# Mutating a nanobody against tyrosine recombinase XerC

The target, from the Weissella tyrosine recombinase XerC: MFDYIERFLDYLKVERQYSDDTQRAYKSDIYEFVQFLGETNDQDETVDLTAVTALDVRVFLSHLYERGDSTRTIARKVSSLRSFYEFLERNDAIDHNPFEGVQLKKRGNICHAIL

The starting nanobody, numbered sequentially rather than by an antibody scheme: EVQLLESGGGLVQAGDSLRLSCAASGRTDSIKIMGWFRQAPGKEREFVAAIVLSFDITYYADSVKGRFTISRDNAKNTVYLQMNSLKPEDTAIYYCAARRNYLGLDGDLAERWNYWGQGTQVTVSS

Predicted starting complex, target first:
């Protein structure tokens, strides 16, 4: 699990040649998601990111909206996490990207995960 | 520490309705999700329904979708399971459960649930 995050960040650095700042933003978005999903806060035990479902994603997006994140900010975080999960899917860590079906509709002031 | 207390079980006939209640007490501020599992004789415990407390997001096992409704009363730290159109196959011990995390909501593995009630019997006769 930590290995997948580090492998993804290495992929961004080596294969995509992203800046340090860009890599740091991706890492921050992934760790924010991990922190939201889990309550195992006193151990090095991590949330199993390969067990994430589309419903987990919907609940996370609801959290970001309730916290007051802008539609633009939520969209950026979804893009980061979708890229991470595409990497996991390409490397056969998961069968299905839980962010694949996410659509952020700007109708009114509410972002919706369409599942 | 969290304690969960179920009530409302009983014997009913097929087609009847029944409402279960689960009152949570103790250190309830850490609870993210409350829900229901059931276990029929000779079968494994299976997920029934859950509600994500902060967002009122509900989800259901396919076998009860459209017949059962989970809801809550914030003022009483209580969740309810309204069971309509009951069938003999709904006969089981119904357990209230609570989780402190969000991971794997759709899969609802029993080991992900931190707190359990003692169960209430629901029997549906034909």
């Amino acid at each position: 699990m930590f290995d997948y995050i580090e492998r993804f960040l290495d992929y961004l650095k080596v294969e995509r040649q992203y800046s340090d700042d860009t890599q740091r933003a991706y890492k921050s978005d992934i760790y924010e998601f991990v922190q939201f999903l889990g309550e195992t806060n006193d151990q090095d035990e991590t949330v199993d990111l390969t067990a994430v479902t589309a419903l987990d994603v919907r609940v996370f997006l609801s959290h970001l909206y309730e916290r007051g994140d802008s539609t633009r900010t939520i969209a950026r975080k979804v893009s980061s996490l979708r890229s991470f999960y595409e990497f996991l899917e390409r490397n056969d860590a998961i069968d299905h990207n839980p962010f694949e079906g996410v659509q952020l509709k700007k109708r009114g002031n509410i972002c919706h995960a369409i599942l | 520490e969290v304690q969960l207390l179920e009530s409302g079980g009983g014997l009913v006939q097929a087609g009847d309705s029944l409402r279960l209640s689960c009152a949570a007490s103790g250190r309830t501020d850490s609870i993210k999700i409350m829900g229901w599992f059931r276990q029929a004789p000779g079968k494994e415990r299976e997920f029934v329904a859950a509600i994500v407390l902060s967002f009122d997001i509900t989800y259901y096992a396919d076998s009860v979708k459209g017949r059962f409704t989970i809801s809550r009363d914030n003022a009483k730290n209580t969740v309810y399971l309204q069971m309509n159109s009951l069938k003999p196959e709904d006969t089981a011990i119904y357990y209230c459960a609570a989780r402190r995390n969000y991971l794997g909501l759709d899969g609802d593995l029993a080991e992900r649930w931190n707190y359990w009630g003692q169960g209430t019997q629901v029997t549906v006769s034909s």

Nothing here is measured in a lab: the structures are computed, and each effect is judged by how a prediction model rates the interface.

## I57R/N101Y/Y102I

With I57R/N101Y/Y102I, predicted affinity decreases sharply from the starting design. Originally, the binder's Ile57 in CDR2 rests against target Arg58 and Val59. In CDR3, Asn101 grazes target Leu37 and Glu39, while Tyr102 covers target Phe36 and Val59 and forms a backbone hydrogen bond with Leu37.

The model cannot place the variant reliably. Adding a charge and removing a ring beside hydrophobic Val59 may both hurt.

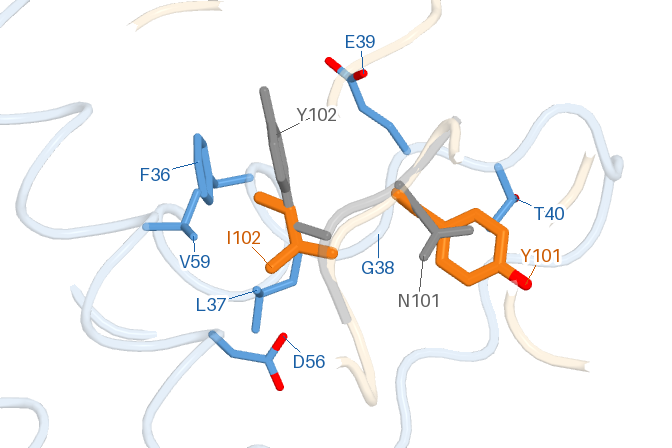
Binder mutations Y102I and N101Y near target Phe36, Leu37, Glu39 and Val59, with old side chains in gray, new ones in orange and target residues in blue. Dashes in these pictures mark polar contacts in a single prediction; a bond that most other predictions lack is treated as absent in the text.

## K32H/R100A/L105K

K32H/R100A/L105K comes out far behind the starting design in the prediction. The binder's Lys32 (CDR1) and Arg100 (CDR3) only brush target Glu39, but its Leu105 nestles against target Leu55, Asp56 and Val59, with a backbone hydrogen bond to Asp56.

No dependable binding mode emerges. Lysine might seem a good partner for Asp56, but its charge probably sits poorly between the two hydrophobic neighbours.

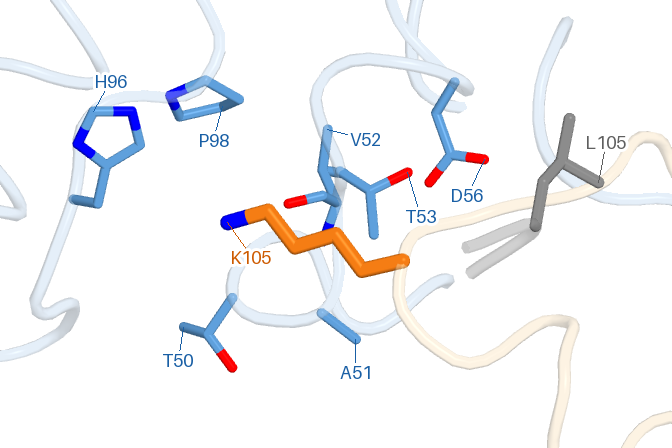
Binder mutation L105K, overlaid on the earlier design's pose, near target Val52, Thr53 and Asp56.

## F55W/Y102H/L103I

F55W/Y102H/L103I brings a large decrease in predicted affinity. In the starting binder, Phe55 in CDR2 lies across target Val59, Ser62, His63 and Glu66, and Leu103 in CDR3 meets target Val47, Asp48, Ala51 and Val52.

The new complex is too uncertain to interpret. Each swap looks mild, yet a bulkier ring at 55, a smaller polar ring at 102 and branching nearer the backbone at 103 could together spoil the fit.

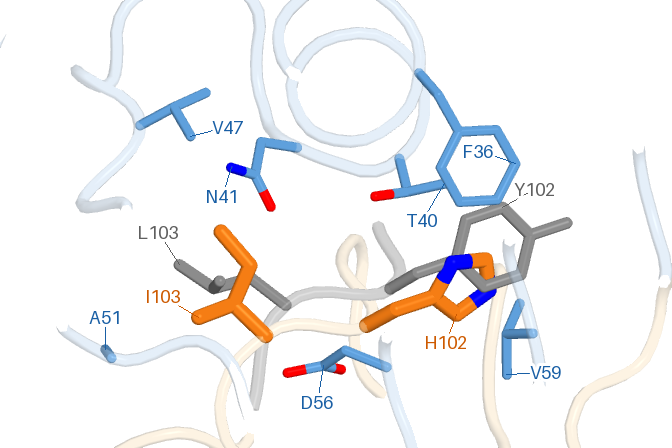
Binder mutations L103I and Y102H with target Phe36, Val47, Ala51 and Val59.

## L103P/D106T

The prediction puts L103P/D106T behind the starting design. The binder's Pro103 gives up leucine's contacts and only skims target Leu37, Leu55 and Asp56. Further along CDR3, Asp106 touches target Thr53, whereas its replacement finds no steady partner.

The binder's unchanged Leu105 also loses target Val59. That suggests a wider shift in the loop, perhaps because proline restricts the backbone.

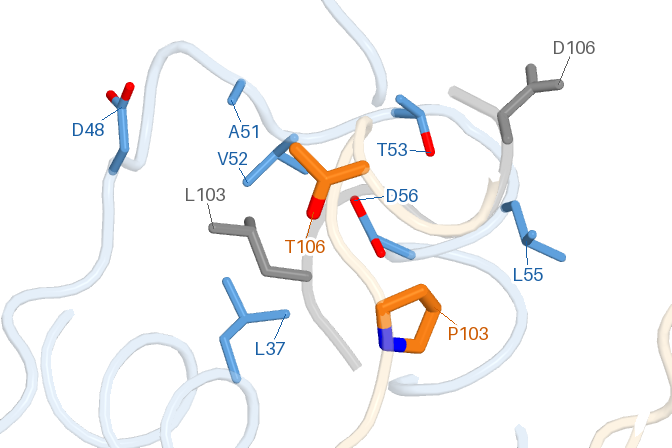
Binder mutations L103P and D106T among target Leu37, Ala51, Thr53, Leu55 and Asp56.

## R100K/N101S/L103Y

With R100K/N101S/L103Y, predicted affinity increases. Binder positions 100 and 101 previously made only glancing contacts. Now Lys100 leans on target Thr40 and forms a salt bridge with Asp42, while Ser101 touches and hydrogen-bonds to target Glu45. The binder's Tyr103 keeps target Val47, Asp48 and Ala51, trades Val52 for Leu37, and hydrogen-bonds to the backbones of Leu37 and Asp48.

CDR1 joins in too: Asp29 and Ser30 engage target Asn41, and Lys32 bonds to the backbone of target Glu39. This acidic target loop seems to suit well-placed hydrogen bond donors, though no single mutation can take the credit. All three carry forward into the best design so far.

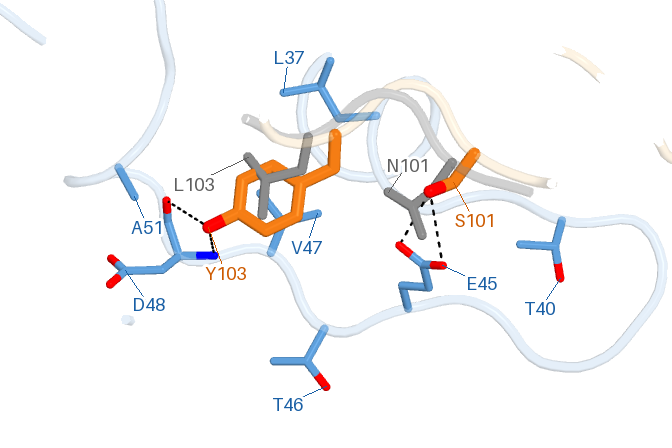
Binder mutations L103Y and N101S beside target Leu37, Glu45, Val47, Asp48 and Ala51.

## S30N/F55L/Y103E

Against the new best design so far, S30N/F55L/Y103E falls far behind in the prediction. It alters the binder's Ser30 beside target Asn41, and removes both the Phe55 ring near target His63 and the Tyr103 ring near target Val47.

The variant has no trustworthy placement. One plausible problem is that glutamate at 103 brings negative charge to a partly hydrophobic patch that includes the target's own Asp48.

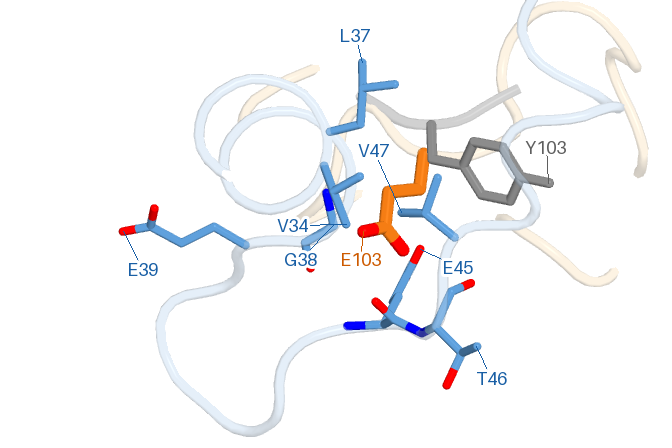
Binder mutation Y103E, superimposed on the earlier design's pose, near target Leu37, Glu39, Glu45 and Val47.

## S30G/Y102F/Y103F

Predicted affinity decreases steeply for S30G/Y102F/Y103F. Both binder rings keep their hydrophobic partners, and Phe103 even adds target Val52. However, both lose their backbone hydrogen bonds to target Leu37, and the bond to the Asp48 backbone disappears. The binder's Gly30 and Asp29 let go of target Asn41, Lys32 loses its bond to target Glu39, and Lys100 leaves target Thr40.

Phenylalanine has the same backbone as tyrosine, so these losses suggest that the loops have moved. The missing hydroxyls, the flexible glycine or both could be responsible.

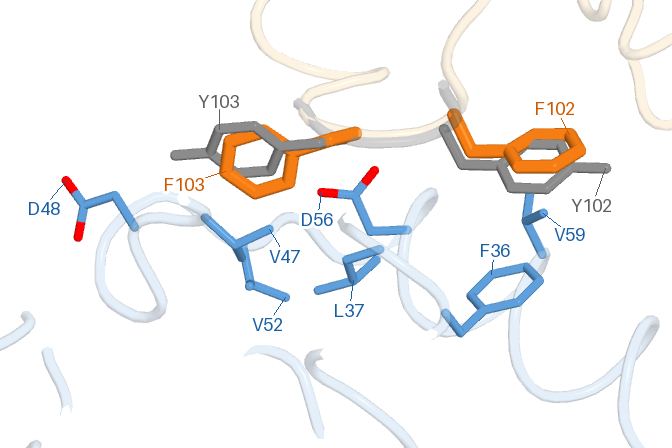
Binder mutations Y103F and Y102F against target Phe36, Leu37, Val47, Asp48 and Val59.

## F55L/I57Y

The CDR2 pair F55L/I57Y lands far behind in the prediction. Leucine at binder position 55 still reaches target Ser62, His63 and Glu66, but misses Val59. The binder's Tyr57 keeps target Val59, adds target Leu55 and exchanges its packing against Arg58 for a hydrogen bond.

The binder's Tyr102 also loses Val59, and its Ser30 and Lys32 lose their holds on the target loop. The new bond apparently cannot offset thinner coverage of Val59 and a looser CDR1.

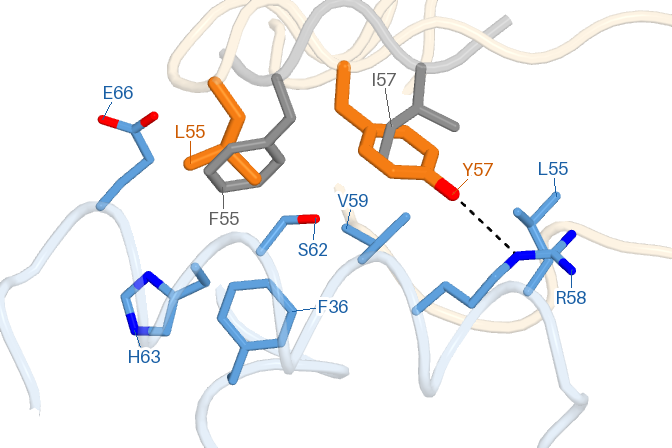
Binder mutations F55L and I57Y along target Leu55, Arg58, Val59, Ser62 and His63.

## D29H/S30R/V52M

D29H/S30R/V52M decreases predicted affinity by a wide margin. In the best design so far, binder Asp29 hydrogen-bonds through its backbone to target Asn41, Ser30 touches the same residue, and binder Val52 in CDR2 meets target Val59.

The model finds no convincing arrangement for this variant. Methionine may crowd the surroundings of Val59, or the larger CDR1 side chains may not fit, but there are no reliable contacts to decide.

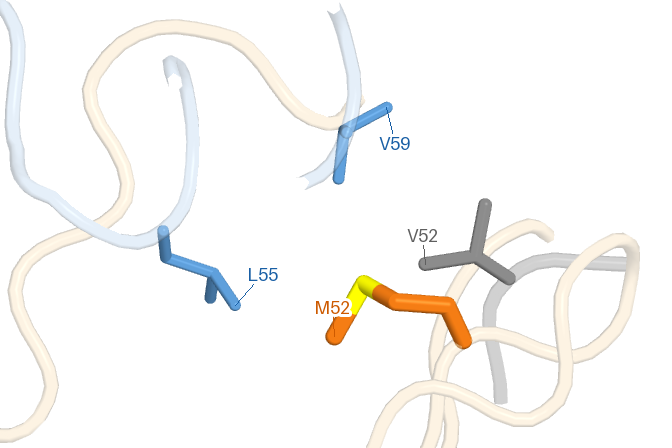
Binder mutation V52M facing target Leu55 and Val59.

## Y103N/G104I/L109R

For Y103N/G104I/L109R, the result is a large decrease in predicted affinity. Asparagine removes the binder ring that spans target Leu37, Val47, Asp48 and Ala51. The binder's Gly104 hydrogen-bonds through its backbone to target Asp56, while its Leu109 has no stable target contact to lose.

Where the variant would sit is unclear. Glycine allows close approaches and tight turns, so a branched isoleucine could well obstruct the Asp56 bond.

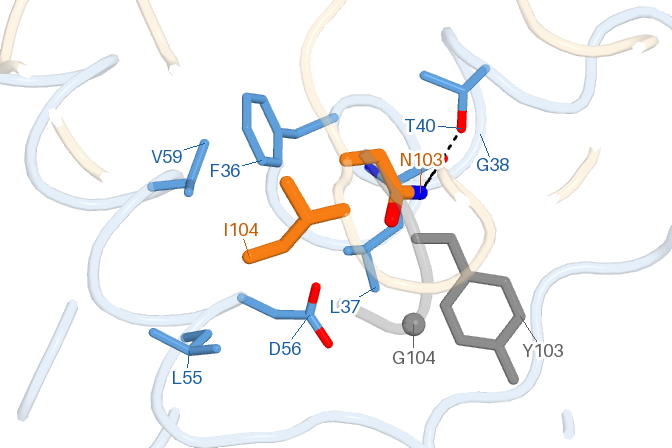
Binder mutations Y103N and G104I near target Phe36, Leu37, Leu55 and Asp56.

## Y59L/Y102W/Y103V

Y59L/Y102W/Y103V comes out far behind the best design so far in the prediction. Each mutation replaces a binder tyrosine: Tyr59 in CDR2 rests on target Leu55, while Tyr102 and Tyr103 flank target Leu37 and bond to its backbone.

With no credible complex to inspect, the cause is uncertain. Tryptophan may be too large for the space by target Phe36, and valine too short to cover tyrosine's patch.

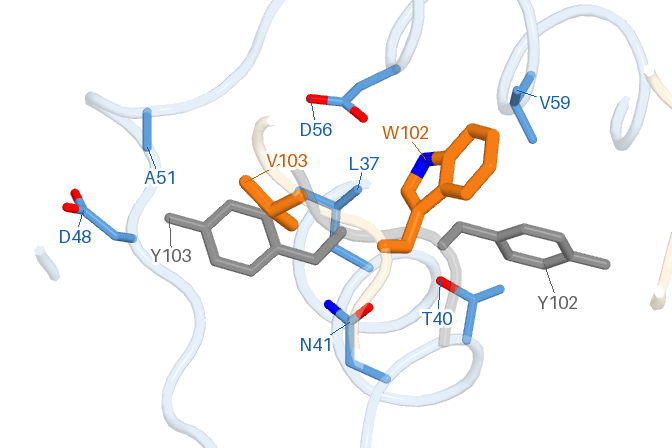
Binder mutations Y103V and Y102W with target Leu37, Asp48, Ala51 and Val59.

## Y59S/Y103R/D106T

Predicted affinity decreases greatly with Y59S/Y103R/D106T. Serine removes the binder ring next to target Leu55, and threonine replaces Asp106, which in the best design so far touches target Thr53 and Leu55.

The model cannot dock this variant with confidence. Arginine at binder position 103 might look suited to the acidic target loop, but it is probably a poor substitute for a ring against target Leu37, Val47 and Ala51.

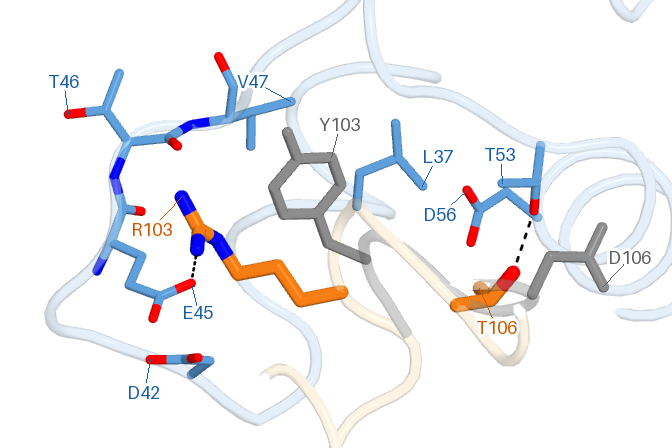
Binder mutations Y103R and D106T near target Leu37, Asp42, Glu45, Val47 and Thr53.

## S30L/Y59W

S30L/Y59W leaves predicted affinity essentially unchanged. The binder's Leu30 keeps target Asn41 and also reaches Asp42, while its Trp59 sits on target Leu55 as tyrosine does. Elsewhere, binder Ser101 loses its close packing with target Glu45.

Both positions appear to have room for these larger side chains, although opposing effects could be cancelling. Neither mutation is kept.

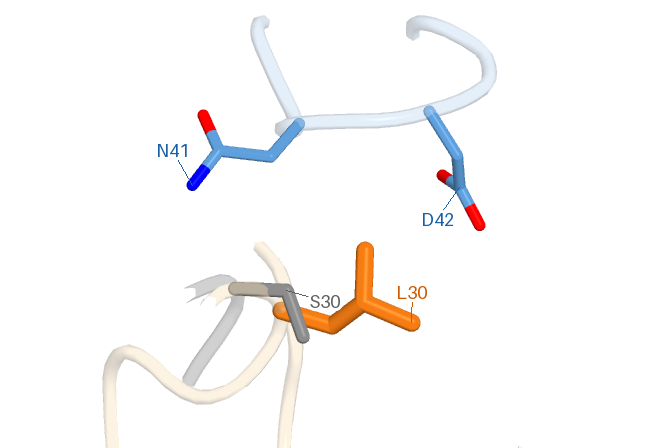
Binder mutation S30L beside target Asn41 and Asp42.

## F55L/Y102G

The prediction places F55L/Y102G far behind. In the best design so far, the binder's Phe55 and Tyr102 both press on target Val59, and Tyr102 also covers target Phe36.

Without those rings, the model settles on no reliable complex. Lost hydrophobic contact is a likely reason, and glycine may also loosen the stretch of CDR3 that pairs with target Leu37.

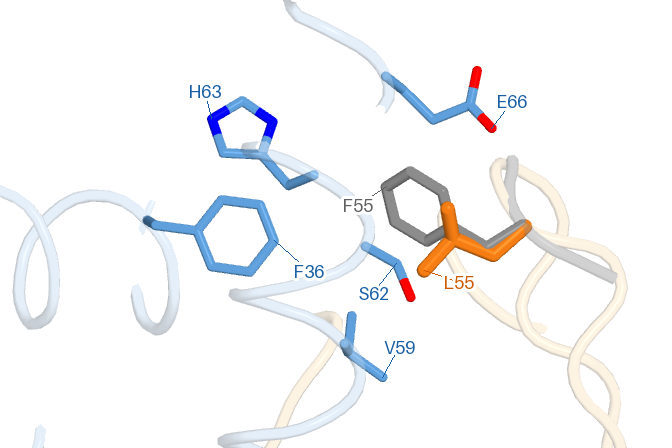
Binder mutation F55L, laid over the earlier design's pose, with target Val59, Ser62, His63 and Glu66.

## S54R/F55Y

S54R/F55Y comes out ahead in the prediction. The binder's Ser54 has no lasting target contact, but Arg54 reaches target Glu66, lying against it and forming a salt bridge. Next door, Tyr55 retains phenylalanine's contacts with target Val59, Ser62, His63 and Glu66.

The added charge pair is the most visible explanation, though the two mutations are not tested separately. Both carry forward, joining R100K/N101S/L103Y in the best design so far.

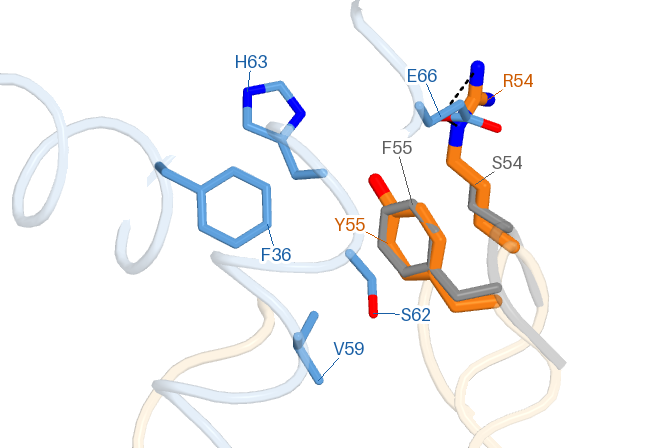
Binder mutations F55Y and S54R against target Val59, Ser62, His63 and Glu66.

## I57Q/Y59V/D106T

Relative to that updated design, I57Q/Y59V/D106T sharply decreases predicted affinity. The binder's Gln57 stays against target Arg58 and hydrogen-bonds to it and Ser62, but loses isoleucine's contact with target Val59. Valine at binder position 59 still touches target Leu55, while binder Thr106 keeps only target Thr53.

The binder's Arg99 gains a salt bridge with target Glu45, and its Lys32 loses the bond to target Glu39. Extra polar contacts again seem unable to make up for reduced hydrophobic packing. These mutations are dropped.

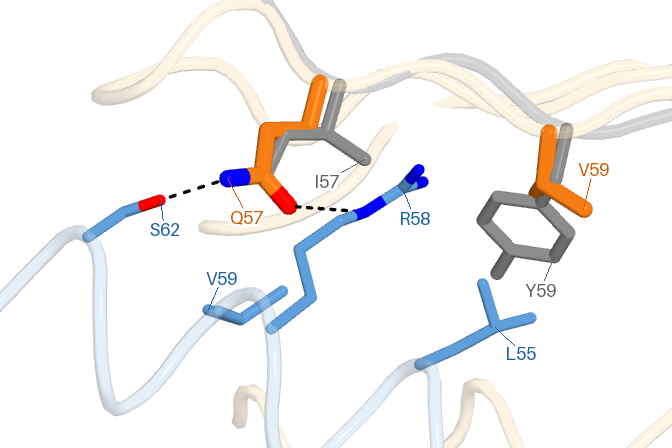
Binder mutations I57Q and Y59V beside target Leu55, Arg58, Val59 and Ser62.

## The final design: S54R/F55Y/R100K/N101S/L103Y

The best design overall comes out far ahead of the start in the prediction, with a confidently modelled interface. Alongside the contacts gained above, it has a salt bridge between binder Arg27 and target Asp42.

Its sequence: EVQLLESGGGLVQAGDSLRLSCAASGRTDSIKIMGWFRQAPGKEREFVAAIVLRYDITYYADSVKGRFTISRDNAKNTVYLQMNSLKPEDTAIYYCAARKSYYGLDGDLAERWNYWGQGTQVTVSS

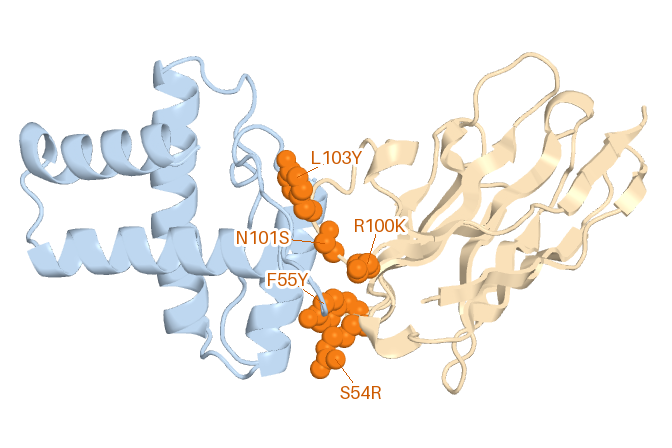
The whole final complex, with the target in pale blue, the binder in pale orange and the side chains that differ from the start as orange spheres.

## What this target wants from a binder

The predictions favor hydrophobic cover for the target helix around Leu55 and Val59. The binder supplies it with aromatic rings at 55 and 102, aliphatic side chains at 52, 57 and 105, and tyrosine at 59, where tryptophan also appears tolerated. The backbones of its Gly104 and Leu105 bond to target Asp56. Tyrosine is favored at both 102 and 103, where packing comes with backbone hydrogen bonds to target Leu37.

Around that core, the model prefers positive charges and hydrogen bond donors facing the target's acidic residues: binder Arg54 for Glu66, Lys100 and Arg27 for Asp42, and Ser101 for Glu45. CDR1 adds contacts with target Glu39 and Asn41.

Because the mutations come in groups, the warnings for individual positions are inferences. The predictions argue against removing the binder's rings at 55, 102 or 103, putting charge at 57, 103 or 105, and adding bulk at 52 or 104. They favor new polar contacts when the packing around target Val59 and the backbone bonds to Leu37 stay intact.